Engineer: The starting design is an 84-residue minibinder: DSESIQILAYFVQIVRRAIRRRRNPRQLRKLLRVAQILIEEAIREARGRNRRSRREYRILRKLLREVERLLRRLERRDRRRRSD

Its target is a helicase associated domain-containing protein from Streptomycetaceae, or possibly one domain of it: MQPLQAPSPTPAAGRAAKGPSKASQAFQRGLAALTQYIAREGHHRVPRSHTEQITVEGEVTPVRLGVFMSNTKQRRDKLGDPQRAALRELGIEWA

Predicted complex (target, then binder):
């Protein structure tokens, strides 16, 4: 599942979307992993091959964070305003 | 009980732990603002939905209040450090 499927493009997706979509959840998962990485490392330079373990509801889930960063950058024109704002807040300049 | 709520709760826990370690207050404030952005969007998406969304809305509001409290705590610490 690709994390970059958040805010699918259509006018409905960004505003009147149903509850948390699978794409939104994937983006949130990637962002939680990024947040954990930054909190630990102090920067957002994530190696392409890096996998970050997150714990959701007691269950450890691997997130391919390096891939998430690369895919999100490549598809940045499809980010919604909230996702873009979140990434910019973390210091991701290309967002 | 949705995965989104679980992920957002985990997000807040990450920041809470980092605050306890008293490191990188500017970075921590940024992480809390990210949490705020995401939770507010989730609240917006839950509004005007079905009865199940009511429970999720309540949980999201609780998370948002915790984030706001933590931001206020960090802002007091940041102002204190600058004044001295």
């Amino acid at each position: 599942m690709q994390p970059l499927q958040a805010p699918s493009p259509t006018p409905a997706a960004g505003r009147a979307a149903k509850g948390p979509s699978k794409a939104s959840q994937a983006f949130q998962r990637g962002l939680a992993a990024l947040t954990q990485y930054i909190a630990r490392e102090g920067h957002h330079r994530v190696p392409r091959s890096h996998t970050e373990q997150i714990t959701v509801e007691g269950e450890v889930t691997p997130v391919r964070l390096g891939v998430f960063m690369s895919n999100t950058k490549q598809r940045r024109d499809k980010l919604g305003d909230p996702q873009r704002a979140a990434l910019r807040e973390l210091g991701i300049e290309w967002a | 009980d949705s995965e989104s709520i679980q992920i957002l709760a985990y997000f807040v826990q990450i920041v809470r732990r980092a605050i306890r370690r008293r490191r990188n207050p500017r970075q921590l404030r940024k992480l809390l603002r990210v949490a705020q952005i995401l939770i507010e969007e989730a609240i917006r998406e839950a509004r005007g939905r079905n009865r199940r969304s009511r429970r999720e809305y309540r949980i999201l509001r609780k998370l948002l209040r915790e984030v706001e409290r933590l931001l206020r705590r960090l802002e007091r610490r940041d102002r204190r450090r600058r004044s001295d």

How does the binder sit?

Analyst: All structures and outcomes here are predictions, and no binder has been made or tested. Two binder helices lie against the target. On helix 1, Ile7, Phe11 and Ile14 follow the target helix from Gln28 to Gln36, while Gln6 and Tyr10 reach the target's Ile54 to Glu57 stretch. On helix 2, Val34 and Ile37 rest against another target helix, from Pro82 to Leu90.

Engineer: I'll call the best design so far the parent sequence. The first trial is K30E, where the binder's Lys30, on helix 2, lies against target Glu89. Should it keep, gain or lose binding?

Analyst: It is predicted to lose a great deal. Glu30 cannot be placed reliably, so its contacts are unknown. Repulsion from the negatively charged target Glu89 is a plausible cause. Lys30 stays.

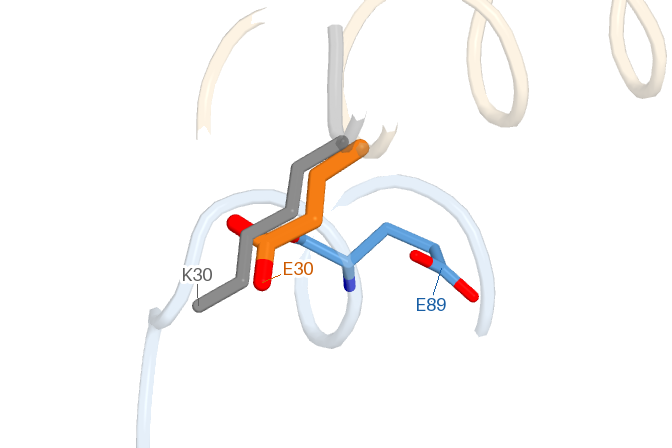
K30E is shown near target Glu89, with the old side chain gray, the new one orange and the target residue blue. Throughout, dashed lines are the polar contacts of just the one model drawn; the discussion ignores those that don't recur across predictions.

Engineer: Does K30R, at the same spot beside target Glu89, hold the target more firmly than the parent sequence?

Analyst: No, about as firmly in the prediction, so it is not kept. Arg30 only grazes Glu89, and binder Gln27 loses contact with target Ile38. Avoiding a negative charge here seems to matter more than close packing.

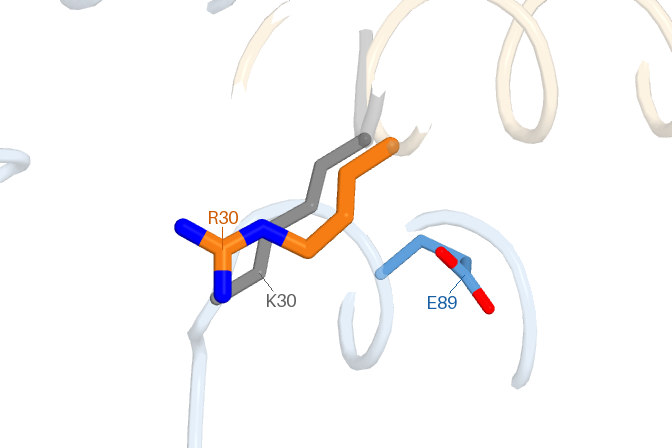
K30R is shown beside target Glu89.

Engineer: Binder Ile7 nestles among target Gln28, Arg29 and Val56. Does binding get worse or better with I7F?

Analyst: Worse, by the prediction. Phe7 keeps those neighbors and adds target Ile54, while binder Glu3 gains packing and a hydrogen bond with target Gln25. The added contacts don't explain the loss, though the ring may be too bulky for this niche. Ile7 stays.

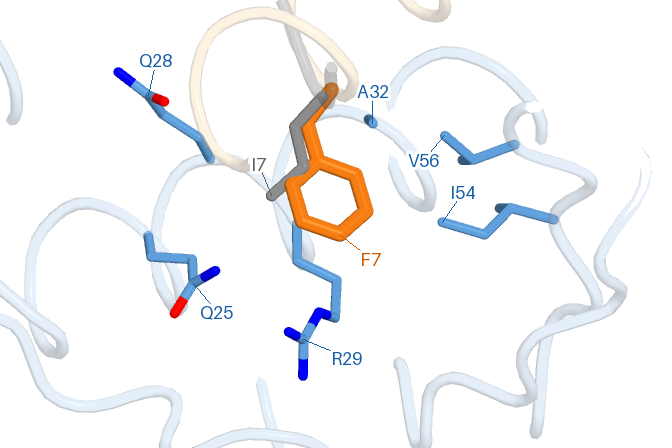
I7F is shown among target Gln28, Arg29, Ile54 and Val56.

Engineer: On helix 1, Gln6 touches target Glu57 and hydrogen-bonds to it. Is binding stronger or weaker with Q6Y?

Analyst: It is predicted to be stronger, and Q6Y enters the parent sequence. Tyr6 lies against Glu57 without the hydrogen bond. Binder Glu3 and Ile7 now reach target Val56 and Gln25, respectively, and binder Glu45 hydrogen-bonds to target Ser24, although binder Tyr10 loses its bond to the backbone of target Thr55. The ring's broad surface may seat the helix better.

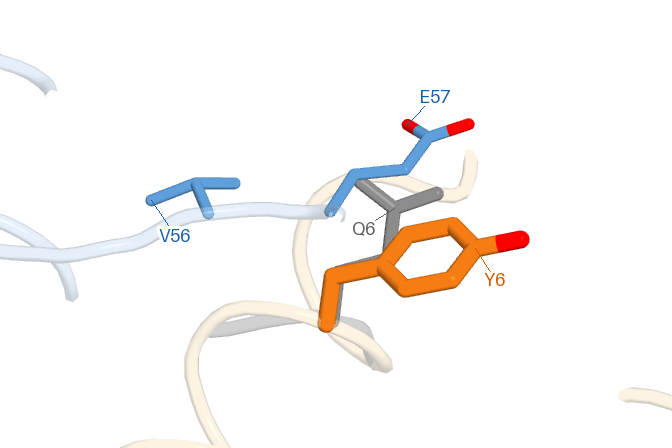
Q6Y is shown with target Val56 and Glu57.

Engineer: The backbone of Asp1, at the binder's tip, hydrogen-bonds to target Gln25. Is D1Y a better binder, a worse one or equivalent?

Analyst: Equivalent, as modelled, and it is set aside. Tyr1 finds no lasting partner, and binder Ile7 loses touch with Gln25. This end of the chain probably contributes little.

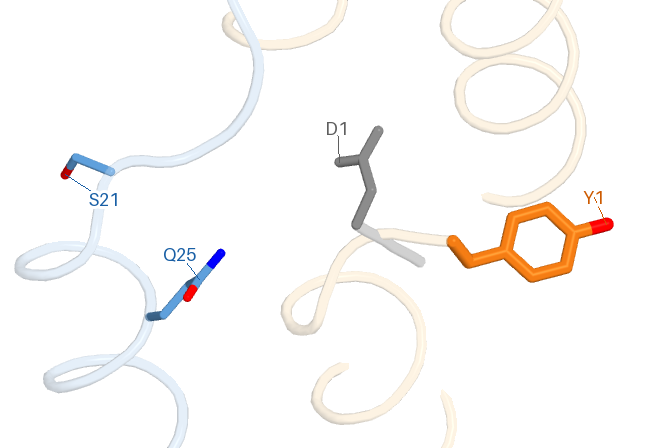
D1Y is shown with target Ser21 and Gln25.

Engineer: F11L replaces a helix 1 ring that touches target Leu31, Ala32 and Thr35. Is binding kept, gained or lost?

Analyst: A gain is expected, and F11L is carried forward. Leu11 still meets Ala32 and Thr35, but both it and binder Val34 let go of target Leu31, and binder Glu3 leaves target Val56. An aliphatic side chain may fit against this target helix more easily than a rigid ring.

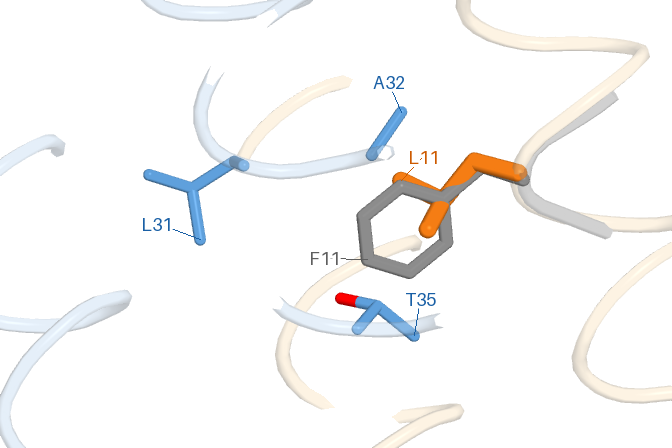
F11L is shown against target Leu31, Ala32 and Thr35.

Engineer: Glu3, early in helix 1, forms a salt bridge with target Arg29. Does E3T leave the target more firmly bound?

Analyst: No, the computed hold is about as firm, and Glu3 stays. Thr3 trades the bridge for contact with target Gln25. Meanwhile, binder Arg33 forms a salt bridge with target Glu89, and binder Gln27 meets target Ile38. The original bridge may be dispensable, or these gains may offset it.

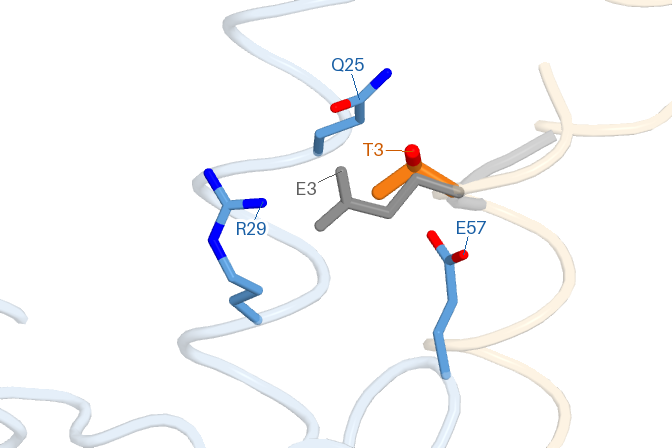
E3T is shown with target Gln25, Arg29 and Glu57.

Engineer: The next trial pairs D1N with E45H. Binder Asp1 now just brushes target Gln25, and Glu45, on helix 2, hydrogen-bonds to target Ser24. Worse or better?

Analyst: Most likely neither, so neither substitution is kept. Asn1 still brushes Gln25, and His45 has no settled contact. Binder Gln27 and Val34 pick up target Ile38 and Leu31, respectively, while binder Leu38 loses target Phe27. The Ser24 bond appears inessential, though the pairing could hide opposing effects.

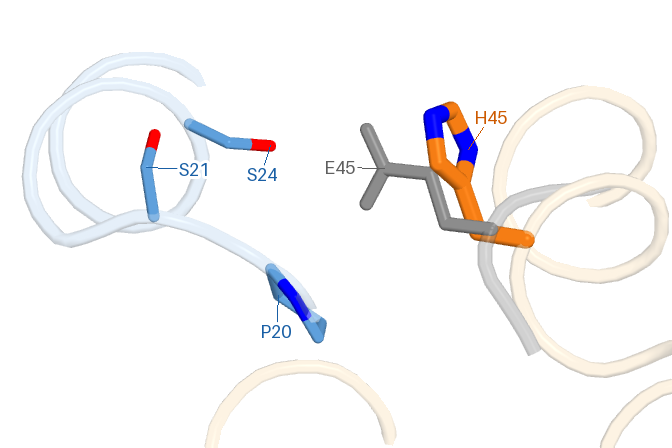
E45H is shown with target Pro20, Ser21 and Ser24.

Engineer: Ser4, on helix 1, hydrogen-bonds to target Gln28. Stronger or weaker with S4F?

Analyst: Predicted binding is weaker, so Ser4 stays. Phe4 leans on target Pro20 but cannot make that bond. Binder Leu8, Ile14 and Leu38 also lose target Gln28, Thr35 and Phe27, respectively, which suggests that the ring pushes the binder out of position.

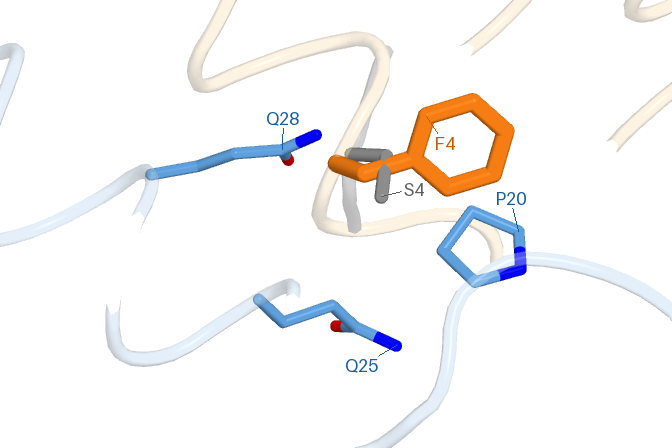
S4F is shown with target Pro20, Gln25 and Gln28.

Engineer: Binder Ile7 touches target Gln25, Gln28, Arg29 and Val56, and Arg23, in the binder's connecting loop, hydrogen-bonds to the backbone of target Ala39. Is I7V with R23Y better, worse or equivalent?

Analyst: Equivalent in the prediction, and the parent sequence stands. Val7 gives up only Gln25, while Tyr23 keeps the backbone bond and rests against Ala39. Binder Glu3 gains packing with target Arg29, and binder Glu41 leaves target Pro82. A smaller branched residue seems acceptable at position 7, at least in this pairing.

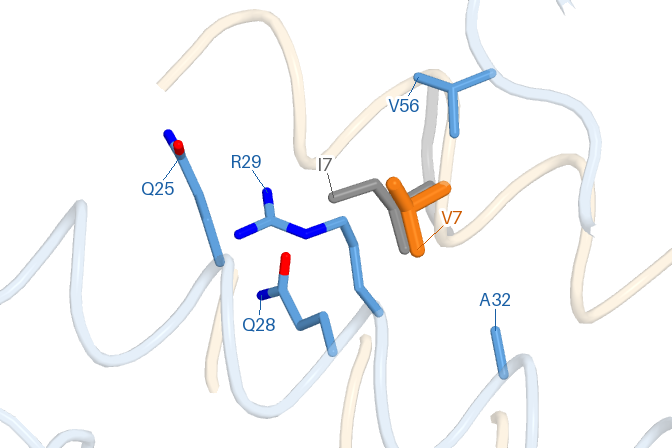
I7V is shown among target Gln25, Gln28, Arg29 and Val56.

Engineer: Tyr10, on helix 1, touches target Gln36, Ile54 and Thr55 and hydrogen-bonds to Gln36. Should Y10F keep, gain or lose binding?

Analyst: It is expected to keep it. Phe10 has the same neighbors without the hydrogen bond, and binder Gln27 gains target Ile38. The ring probably matters more than its hydroxyl. Tyr10 stays.

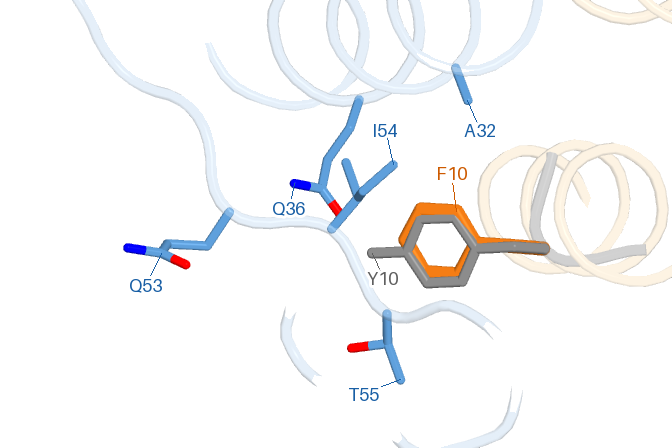
Y10F is shown with target Gln36, Ile54 and Thr55.

Engineer: Arg49, in the loop after helix 2, has no persistent target contact in the parent sequence. Does R49G bind more firmly?

Analyst: No, just as firmly, as modelled, and it is not adopted. Gly49 doesn't engage the target either, so this side chain probably adds little.

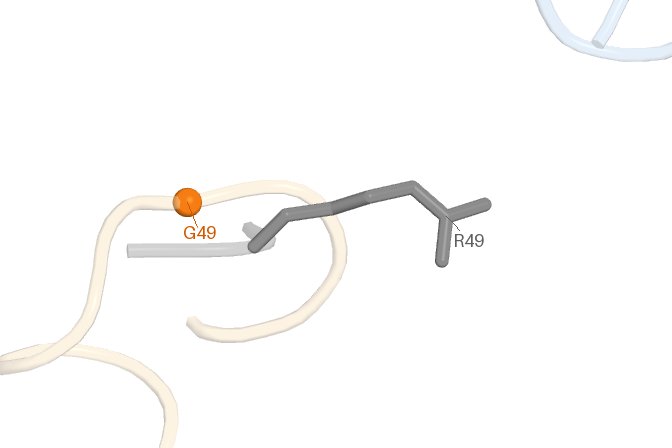
R49G is shown with the old binder laid onto the new pose and no target residue close enough to draw.

Engineer: Val15, on helix 1, also lacks a regular partner on the target. Does binding get worse or better with V15H?

Analyst: It is predicted to get far worse, and Val15 stays. His15 skims target Thr35, binder Ile14 loses that same residue, and binder Val34 regains target Leu31. Those shifts hardly explain so large a drop. A polar ring may disturb packing within the binder or next to Thr35.

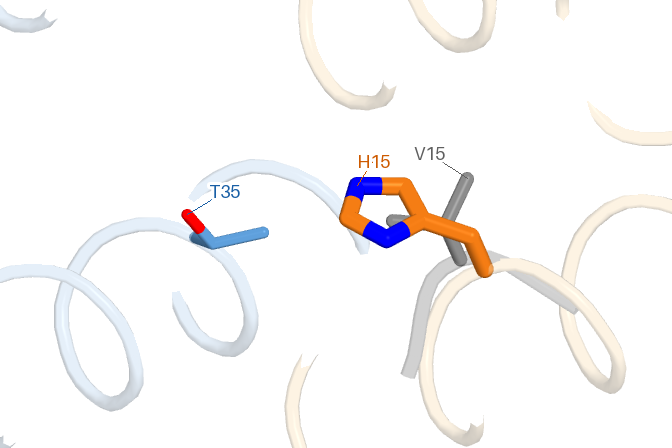
V15H is shown beside target Thr35.

Engineer: I14V with V34A shortens a side chain on each helix. Binder Ile14 touches target Thr35 and Gln36, and binder Val34 touches target Ala86, Glu89 and Leu90. Stronger or weaker?

Analyst: Stronger, by the prediction, and both join the parent sequence. Val14 keeps its partners, while Ala34 gives up Glu89. Binder Gln27 and Leu31 now reach target Ile38, and binder Leu38 reaches target Gln28. Smaller side chains may let the helices settle closer, but neither substitution can be credited alone.

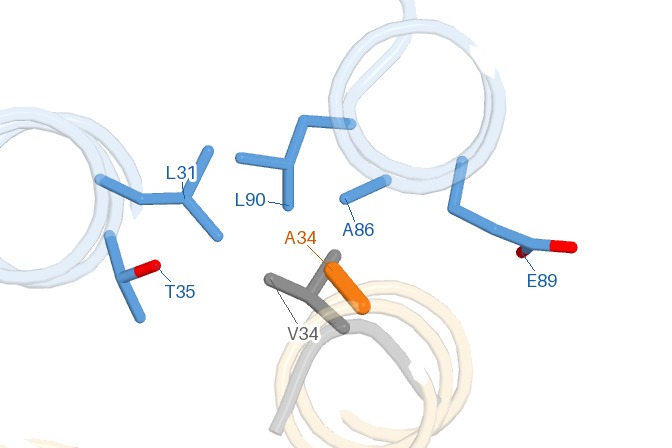
V34A is shown with target Ala86, Glu89 and Leu90.

Engineer: In this parent sequence, binder Tyr10 retains its bond to target Gln36 and its packing there and at Ile54 and Thr55. Is Y10F now better, worse or equivalent?

Analyst: Equivalent again, as computed, and it is not kept. Phe10 leaves Gln36 and meets target Ala32, while holding Ile54 and Thr55. Covering that target strand may be the ring's main job.

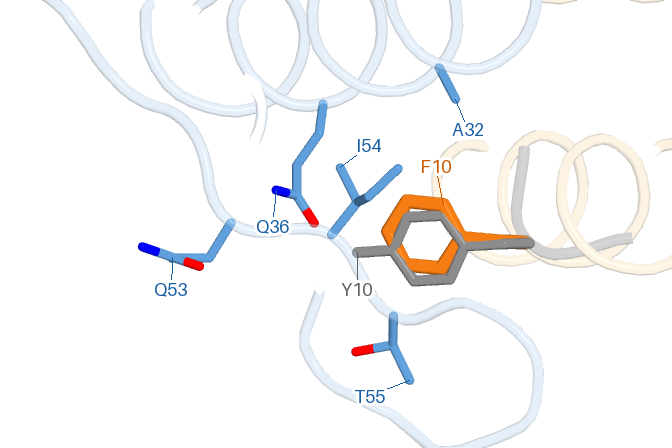
Y10F is shown with target Ala32, Gln36, Ile54 and Thr55.

Engineer: Now combine Y10F, at that same site, with L38A. Leu38, on helix 2, touches target Phe27, Gln28, Leu31 and Ala86. Is binding kept, gained or lost?

Analyst: It is expected to be kept, and the parent sequence is unchanged. Phe10 meets target Ala32, Gln36, Ile54 and Thr55, while Ala38 scarcely reaches target Leu31. The contacts don't explain why losing so much packing costs so little.

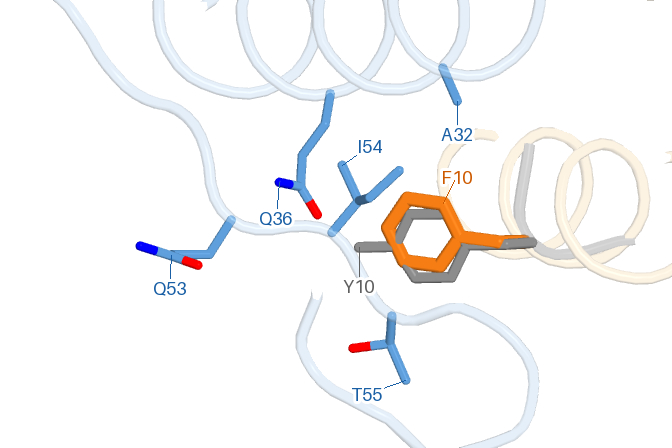
Y10F, from the variant that also carries L38A, is shown with target Ala32, Gln36, Ile54 and Thr55.

Engineer: On helix 1, Leu11 touches target Ala32 and Thr35, and Val15 now grazes Thr35. Does L11M with V15I hold the target more firmly?

Analyst: No, about as firmly in the prediction, so neither is carried forward. Met11 adds target Leu31, and Ile15 settles against Thr35 as binder Val14 loses it. Both positions seem to accept other nonaromatic hydrophobic residues, at least together.

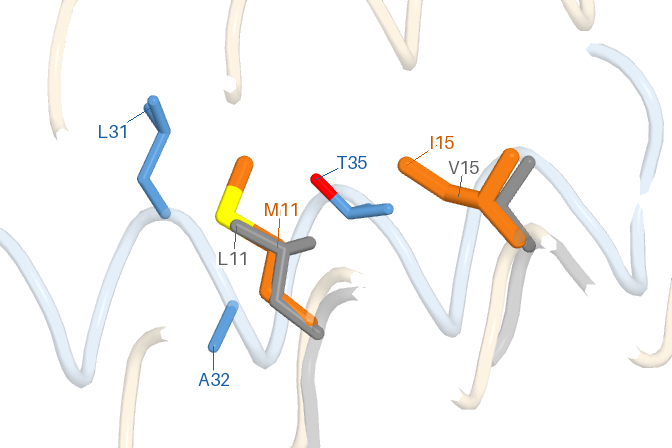
L11M and V15I are shown with target Leu31, Ala32 and Thr35.

Engineer: Which design comes out best overall?

Analyst: The one carrying Q6Y, F11L, I14V and V34A: DSESIYILAYLVQVVRRAIRRRRNPRQLRKLLRAAQILIEEAIREARGRNRRSRREYRILRKLLREVERLLRRLERRDRRRRSD

It is predicted to bind far better than the starting design, and its interface is modelled with confidence.

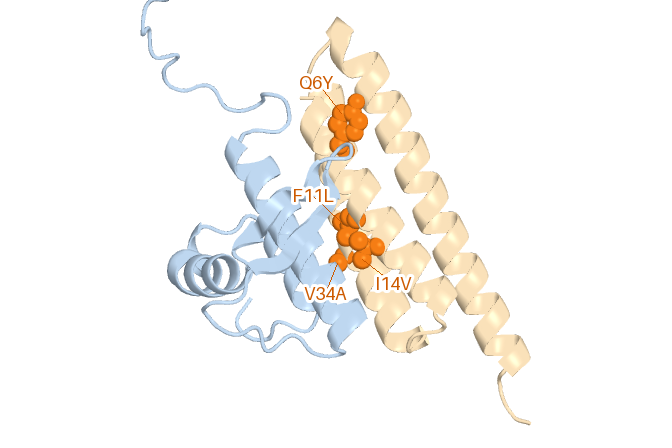
The whole final complex is shown with the target pale blue, the binder pale orange and the side chains that differ from the start as orange spheres.

Engineer: What does this target want from a binder?

Analyst: The predictions favor modest aliphatic side chains at the center of the interface. Binder Ile7, Leu11 and Val14 follow the target helix from Gln25 to Gln36, and binder Ala34 faces target Ala86 and Leu90, with Val14 and Ala34 supported only as a pair. Aromatic rings suit the edge, with binder Tyr6 against target Glu57 and tyrosine or phenylalanine at position 10 over target Ile54 and Thr55.

They also favor a small hydrogen-bonding residue at binder position 4, and lysine or arginine at 30, near target Glu89. Binder positions 1, 3, 23, 38, 45 and 49 tolerate the substitutions tried, some only examined in pairs. The choices to avoid are phenylalanine at 4, 7 or 11 and, above all, histidine at 15 or glutamate at 30.